Student: The target is a stress responsive A/B barrel domain protein from Pseudomonadota, possibly just one domain of it.

Target sequence: MMKHIVMFKRLAHVEHHAGREAELVAWMRRLDCEIPFIREWRVSANELDRPICWDYVLESSFDDRDAVERYLPHPKHVELIQALKTYFEWVACDYTVAN

Starting binder, a 71-residue minibinder: NSSEEARERRYFEEQLATLERMLREGEGLSGEDRAALARYIQRFRAALAAGDFDELERIAKEIYKDLAGGQ

Structure prediction before any mutation:
């Protein structure tokens, strides 16, 4: 099983809007409905106000590396990224978990 | 087998529909990005008509690199 973990941070130079942010987060949360080989998919907001904390975390799971590599170029993911990059920056970690 | 090919074809047909929607309705695409996407869609249609699933995978990866920076 491969884990795909992403942390998102609001861009510092972009005006922040609660309505726009809620739309983007909701769109992120629906992506697993559109890409059926995603196994686990959860987006959570950061709750502790510390300088090292990012604003949201995606926790996701895929069957293997090939599944992640099919997900990344999927047009639904690419479409979401076009919107996300206007509001967020992010970092990711992809790693194998033993079954 | 023909059942697996039918599933793969539907998978890429859904991707093509998404790409076409992005071209029609996508906000924030530069004129350059829209022109590139239109060219990718033409190649995608041709590969789909030929049943060339390897080419479809390559095109999807090229779009991802160009439009999403490989993210």
């Amino acid at each position: 099983m491969m884990k795909h973990i992403v942390m998102f941070k609001r861009l510092a130079h972009v005006e922040h809007h609660a309505g726009r942010e809620a739309e983007l987060v909701a769109w992120m949360r629906r992506l697993d409905c559109e890409i059926p080989f995603i196994r686990e998919w959860r987006v959570s907001a950061n709750e502790l106000d510390r300088p090292i904390c990012w604003d949201y975390v995606l926790e996701s799971s895929f069957d293997d590396r090939d599944a992640v590599e099919r997900y990344l170029p999927h047009p639904k993911h690419v479409e979401l990224i076009q919107a996300l990059k206007t509001y967020f920056e992010w970092v990711a970690c992809d790693y194998t978990v033993a079954n | 087998n023909s059942s697996e090919e039918a599933r793969e074809r539907r998978y890429f047909e859904e991707q093509l529909a998404t790409l076409e929607r992005m071209l029609r309705e996508g906000e924030g695409l530069s004129g350059e990005d829209r022109a590139a996407l239109a060219r990718y869609i033409q190649r995608f249609r041709a590969a789909l008509a030929a049943g060339d699933f390897d080419e479809l995978e390559r095109i999807a990866k090229e779009i991802y690199k160009d439009l999403a920076g490989g993210q």

Where does it sit?

Tutor: Mainly on the target's largely helical stretch from Arg70 to Lys85, with Phe37 and Trp90 nearby. The binder faces it with helices 1 and 3. All structures and binding outcomes here are computed by a model, not measured. Each variant is compared with the parent, the best design so far.

Student: What does the binder's Lys61 to Phe do? That lysine in helix 3 rests against the target's Pro73.

Tutor: Computed binding holds steady, so the parent stays. Phe also lies against Pro73, and a ring apparently adds nothing over lysine's carbon chain.

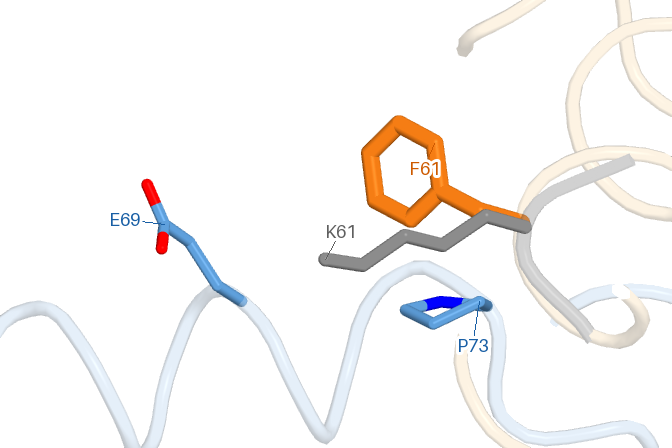
Lys61 to Phe near Glu69 and Pro73, with the old side chain gray, the new one orange and target residues blue. Only one of the repeated predictions is pictured each time, with dashes for its possible hydrogen bonds; the description keeps to bonds found in a majority of the models.

Student: And Ala60 to Asn, next door, where alanine only grazes the target's Pro73?

Tutor: Computed binding goes up sharply, and this becomes the parent. Asn reaches both Pro73 and Pro75 of the target, probably filling space that a methyl group leaves empty.

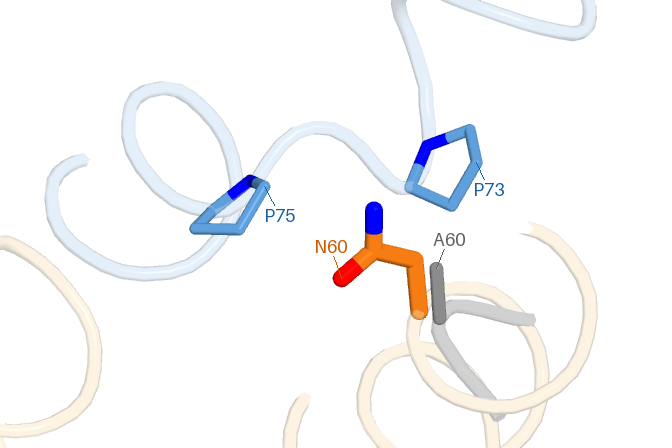
Ala60 to Asn beside target Pro73 and Pro75.

Student: In helix 1, Thr18 touches the target's Pro75, Lys76 and Glu79, and Met22 touches Glu79. What about Thr18 to Trp with Met22 to Asp?

Tutor: The pair is expected to hurt badly, and the model cannot place the binder reliably. Trp may be too bulky, and Asp may repel Glu79, but their effects can't be separated.

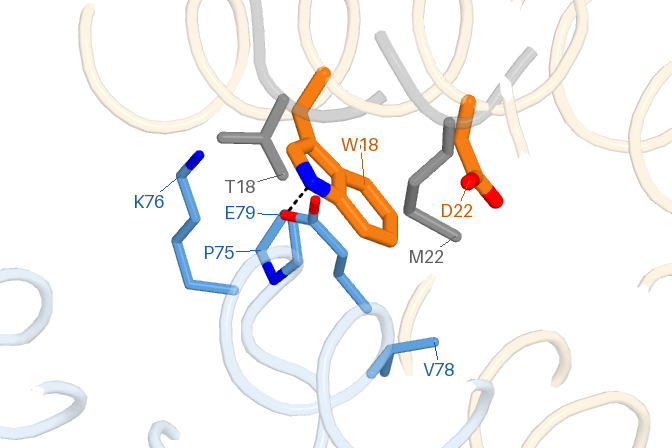
Thr18 to Trp and Met22 to Asp near target Pro75, Lys76, Val78 and Glu79.

Student: How about Glu57 to Asp with Asn60 to Ser? In this parent Glu57 just brushes the target's Arg70, while Asn60 meets both prolines.

Tutor: They are predicted to destabilize the complex greatly, leaving its arrangement uncertain. Both side chains get shorter, so either may fall short of its partners.

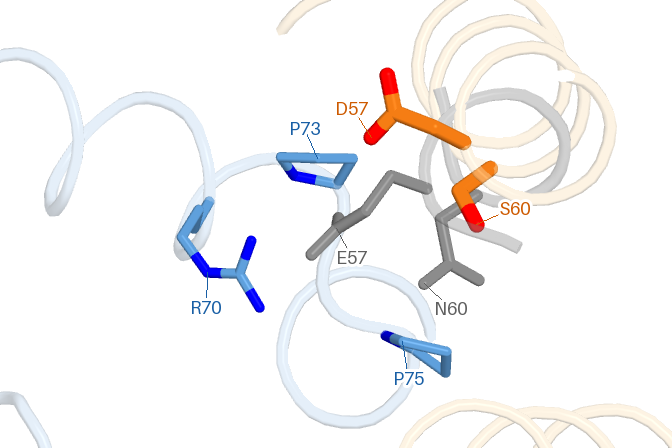
Glu57 to Asp and Asn60 to Ser near target Arg70, Pro73 and Pro75.

Student: Leu67 in helix 3 hydrogen-bonds through its backbone to the target's Gln82 and Lys85, and the terminal Gln71 lies on the target's Trp90. What of Leu67 to Thr with Gln71 to Tyr?

Tutor: Computed binding goes down steeply. Yet the backbone bonds persist, Thr adds a hydrogen bond to Gln82, and Tyr still covers Trp90. The contacts don't explain the loss.

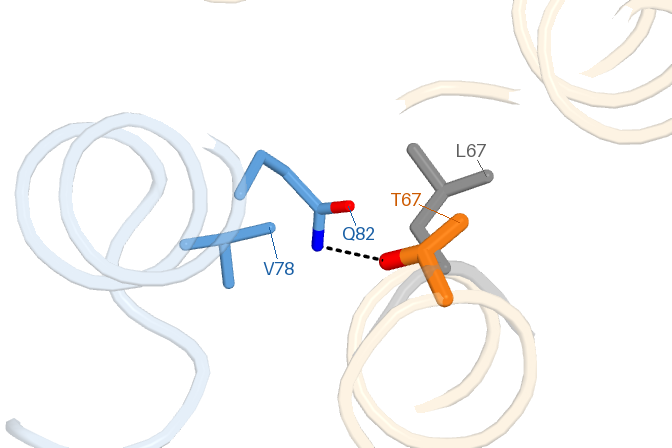
Leu67 to Thr near target Val78 and Gln82.

Student: Ala36 in helix 2 has no lasting contact with the target. Does Ala36 to Leu matter?

Tutor: No appreciable change is predicted. Leu makes no steady contact either, so the parent stands.

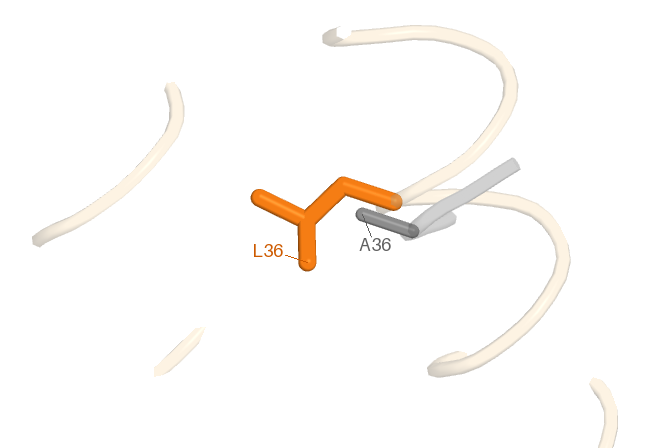
Ala36 to Leu, with no target residue close enough to draw.

Student: Take Arg21 to Tyr with Tyr64 to His. Arg21 in helix 1 forms a salt bridge with the target's Glu79 but sits near its positive Lys76. Tyr64 in helix 3 nestles against the target's Leu72, Pro73 and Val78.

Tutor: Computed binding stays level, and neither is kept. Tyr21 hardly reaches Glu79, while His64 retains the packing and hydrogen-bonds to Leu72's backbone. The salt bridge looks dispensable, though a gain could be masking a loss.

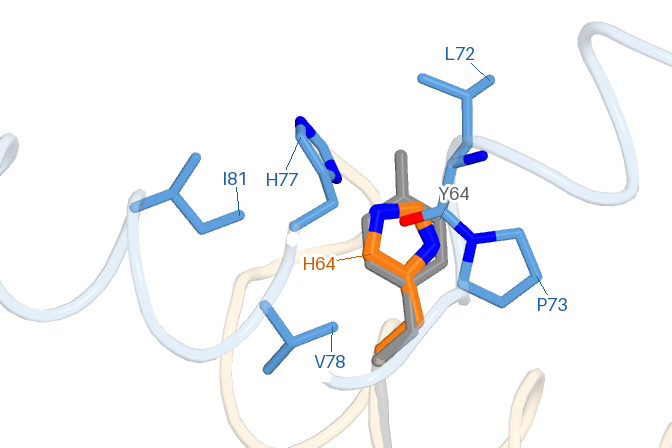
Tyr64 to His among target Leu72, Pro73, His77, Val78 and Ile81.

Student: What about Tyr11 to Thr with Leu19 to Phe, both in helix 1? Tyr11 leans on the target's Phe37 and His74, and Leu19 on its Pro75.

Tutor: That is expected to hurt. Thr11 loses hold of the target, while Phe19 stays on Pro75. The binder's Gly28 and Leu29 gain contacts with Lys85 and Gln82, respectively, while its Thr18 leaves Lys76 and its Leu67 leaves Lys85. Losing the tyrosine ring may be costly, or Phe may shift the fit.

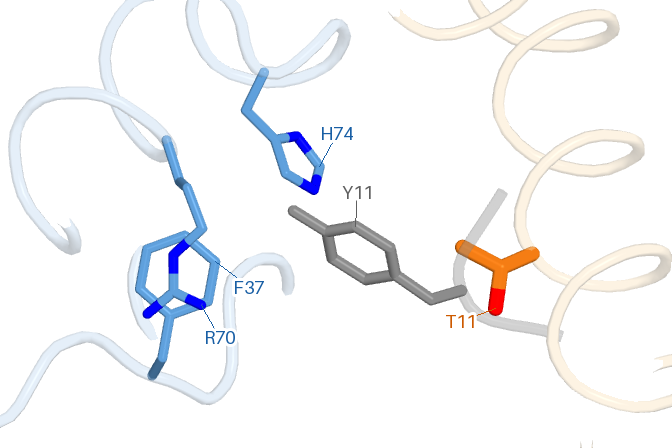
Tyr11 to Thr near target Phe37, Arg70 and His74.

Student: And Asn60 to Gly with Gly70 to Asp? Asn60 touches the target's two prolines, and Gly70, in the tail, holds nothing steadily.

Tutor: Computed binding goes down a long way, with no dependable docking. Glycine removes the side chain facing the prolines and tends to loosen helices, though Asp70 may contribute too.

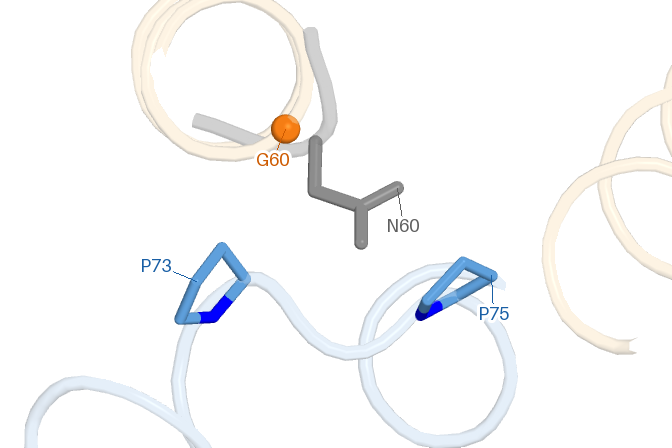
Asn60 to Gly beside target Pro73 and Pro75.

Student: What happens with Arg21 to Lys and Tyr64 to Phe, which alter the partners of the target's Glu79 and its Leu72, Pro73 and Val78 patch?

Tutor: The complex is predicted to be about as stable, so the parent remains. Lys keeps the salt bridge and Phe the packing, although the binder's Gln71 slips off Trp90. The tyrosine hydroxyl seems unnecessary.

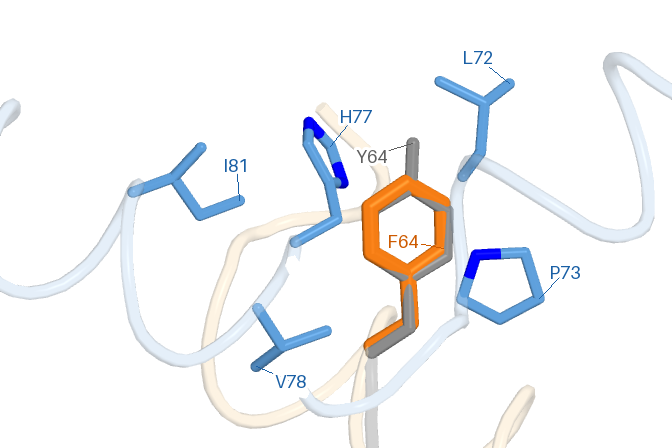
Tyr64 to Phe among target Leu72, Pro73, His77, Val78 and Ile81.

Student: And Leu67 to Glu alone, where the backbone bonds to the target's Gln82 and Lys85?

Tutor: It is predicted to destabilize the complex severely, and no trustworthy pose emerges. Glu has the same backbone, so the side chain evidently matters. Leucine may provide nonpolar bulk near the target's Val78 or support its own helix.

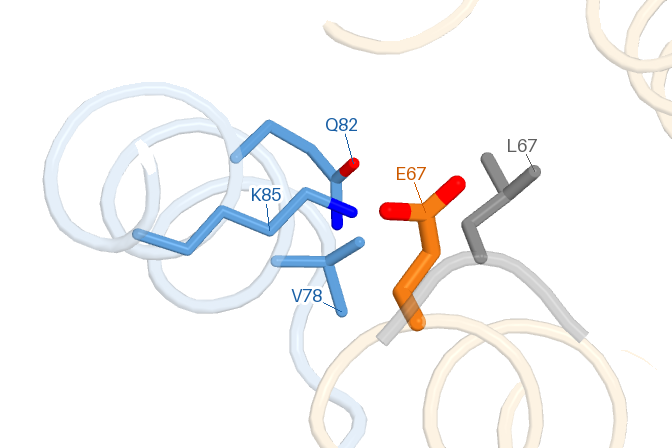
Leu67 to Glu, laid onto the parent's pose, near target Val78, Gln82 and Lys85.

Student: How about Tyr11 to Trp with Tyr64 to Val? These rings meet the target's Phe37 and His74, and its Leu72, Pro73 and Val78, respectively.

Tutor: Expect them to hurt greatly, with the binder's placement left unresolved. Trp may crowd its site, or Val may cover too little of the nonpolar patch.

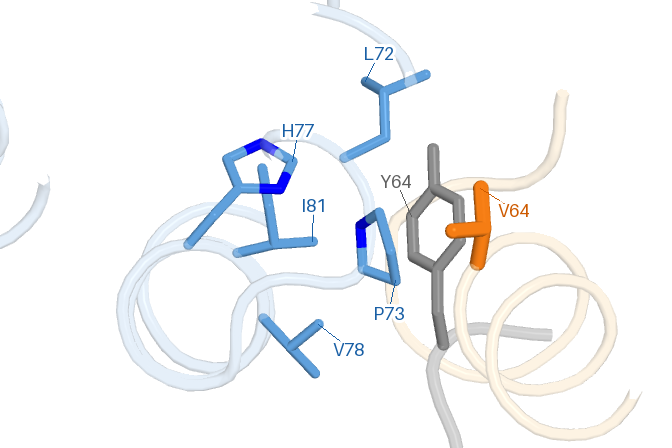
Tyr64 to Val among target Leu72, Pro73, His77, Val78 and Ile81.

Student: What does Tyr64 to Ala do by itself on that same patch?

Tutor: Computed binding goes down drastically, again without a clear pose. This isolates position 64. Since variants with His or Phe hold up, a flat ring seems to be what the patch needs.

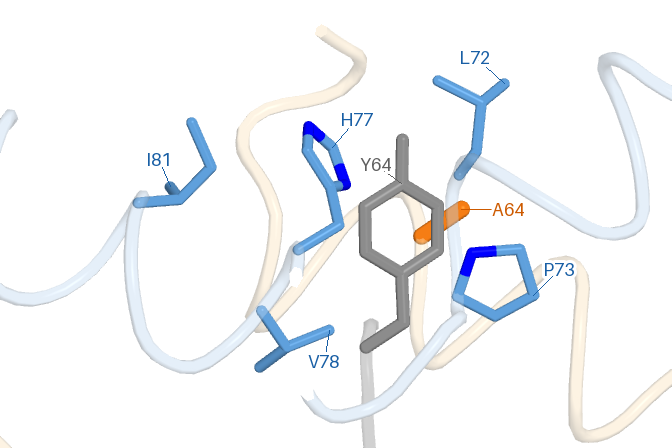
Tyr64 to Ala among target Leu72, Pro73, His77, Val78 and Ile81.

Student: Ala68, late in helix 3, sits against the target's Ile81. What about Ala68 to Gln?

Tutor: The substitution is predicted to destabilize the complex. Gln keeps the Ile81 contact and hydrogen-bonds to Gln82, and the binder's Tyr64 and Leu67 gain packing. However, Leu67's backbone bond to Gln82 goes, as does Gln71's contact with Trp90. The longer side chain probably displaces the binder's end.

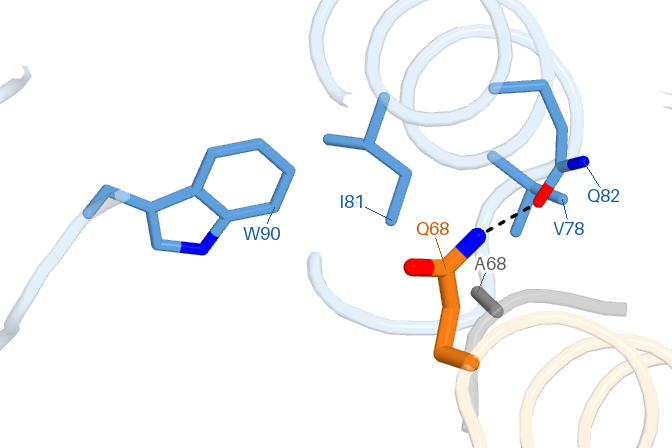
Ala68 to Gln near target Val78, Ile81, Gln82 and Trp90.

Student: Neither Gly26, in a loop, nor Lys65, in helix 3, steadily touches the target. What of Gly26 to Thr with Lys65 to Arg?

Tutor: Together they are expected to help, and both enter the parent. Thr26 settles against the target's Gln82, Arg65 makes no stable contact, and the binder's Glu27 loses a salt bridge to the target's Arg20. The added packing is a plausible cause, but it isn't isolated.

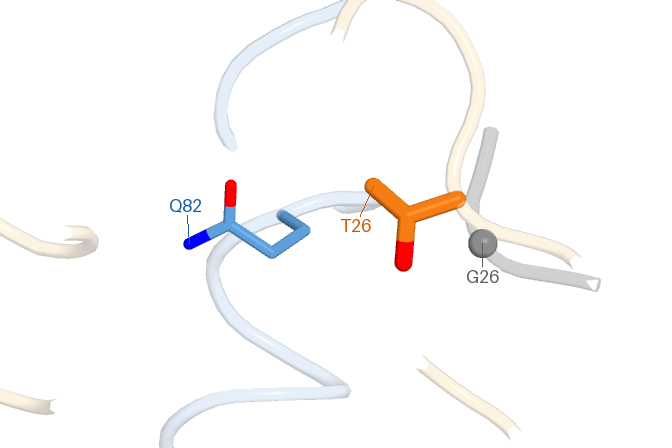
Gly26 to Thr beside target Gln82.

Student: And Glu14 to Asp with Gln15 to Asn, in helix 1? Glu14 has no regular partner, while Gln15 touches the target's His74 and Pro75.

Tutor: Computed binding goes up, making this the parent. Asp14 forms a salt bridge with the target's Lys76, and Asn15 keeps only Pro75. Elsewhere in the binder, Arg21 is no longer close to Lys76, Gln71 hydrogen-bonds to Trp90, and Asn60 releases Pro73. Better charge pairing may explain the gain, though either substitution could contribute.

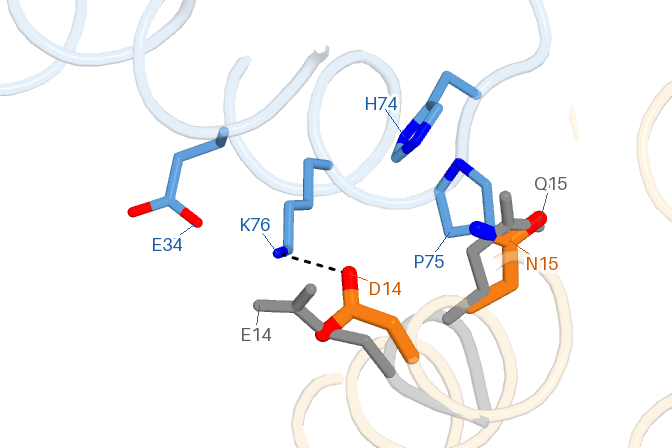
Glu14 to Asp and Gln15 to Asn near target Glu34, His74, Pro75 and Lys76.

Student: Lys61 still rests on the target's Pro73. What does Lys61 to Ala do?

Tutor: It is expected neither to help nor to hurt, and Lys stays. Ala scarcely reaches Pro73, suggesting that this contact carries little weight.

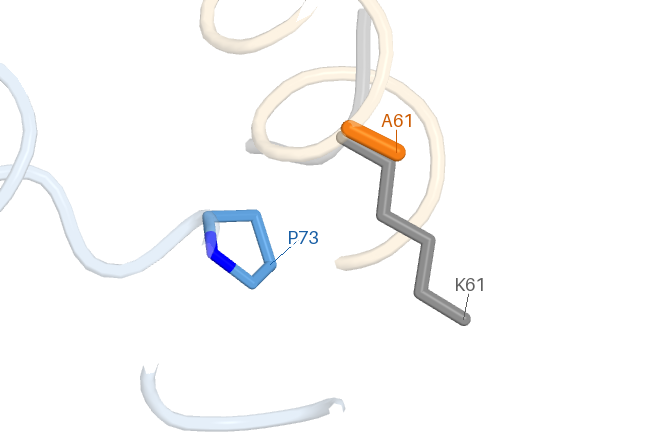
Lys61 to Ala beside target Pro73.

Student: How about Glu8 to Arg with Leu67 to Gln? Glu8 in helix 1 pairs with the target's Arg70, and Leu67's backbone with its Gln82.

Tutor: Computed binding goes down heavily. Arg8 loses the salt bridge, the binder's Tyr11 leaves Arg70, and its Arg21 nears Lys76 again. Gln67 keeps the backbone bond. Charge reversal may be to blame, but every variant with a polar residue at 67 also fares badly.

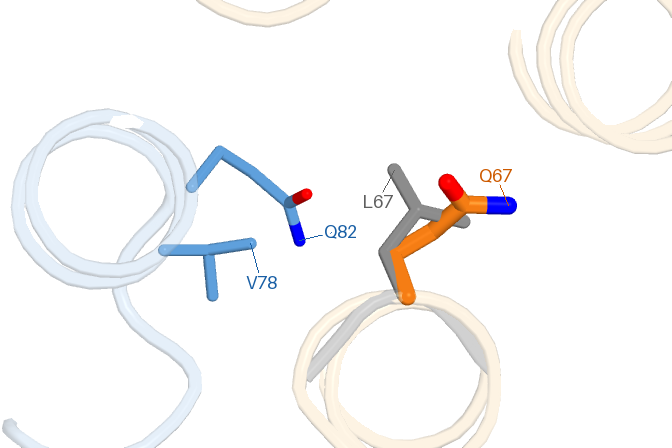
Leu67 to Gln near target Val78 and Gln82.

Student: And Arg21 to Lys alone, at the salt bridge to the target's Glu79?

Tutor: Computed binding is essentially unchanged, so Arg stays. Lys preserves the bridge, and the binder's Thr18 gains a hydrogen bond to Lys76. Either positive side chain seems to serve.

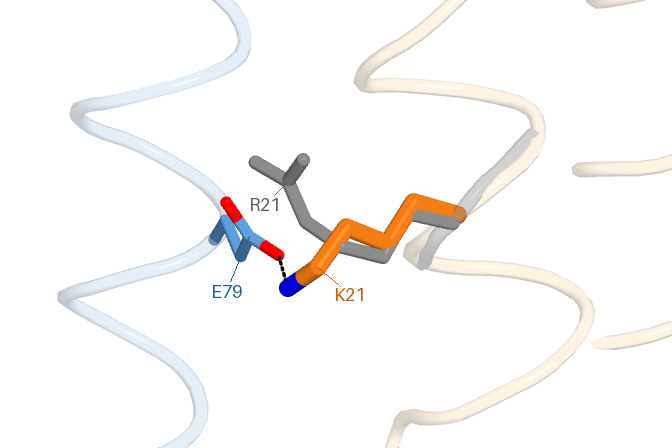
Arg21 to Lys beside target Glu79.

Student: Which design comes out best?

Tutor: The one combining Glu14 to Asp, Gln15 to Asn, Gly26 to Thr, Ala60 to Asn and Lys65 to Arg. Its interface is confidently modelled, and its predicted binding is far above the start's.

Final sequence: NSSEEARERRYFEDNLATLERMLRETEGLSGEDRAALARYIQRFRAALAAGDFDELERINKEIYRDLAGGQ

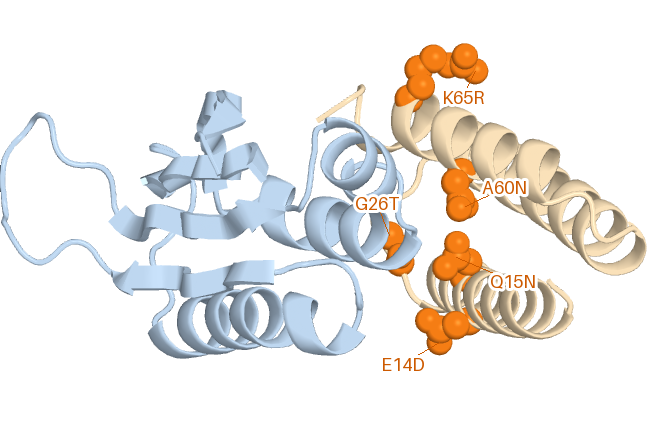
The final complex, with the target pale blue, the binder pale orange and side chains that differ from the start as orange spheres.

Student: So what does this target want from a binder?

Tutor: The predictions favor close packing around the target's Leu72, Pro73, Pro75 and Val78. In the binder, the clearest preferences are an aromatic ring at 64, Asn at 60 against Pro75, Leu at 67, and a small Ala at 68 against Ile81.

With less certainty, because the substitutions come in pairs, they favor keeping the binder's Tyr11, Thr18 and Met22, placing Thr26 against the target's Gln82, and having acidic residues at 8 and 14 opposite its Arg70 and Lys76. Binder positions 21, 36 and 61 appear tolerant.

They argue against shrinking 60, removing the ring at 64, making 67 polar or lengthening 68 to Gln, even where a new hydrogen bond is on offer.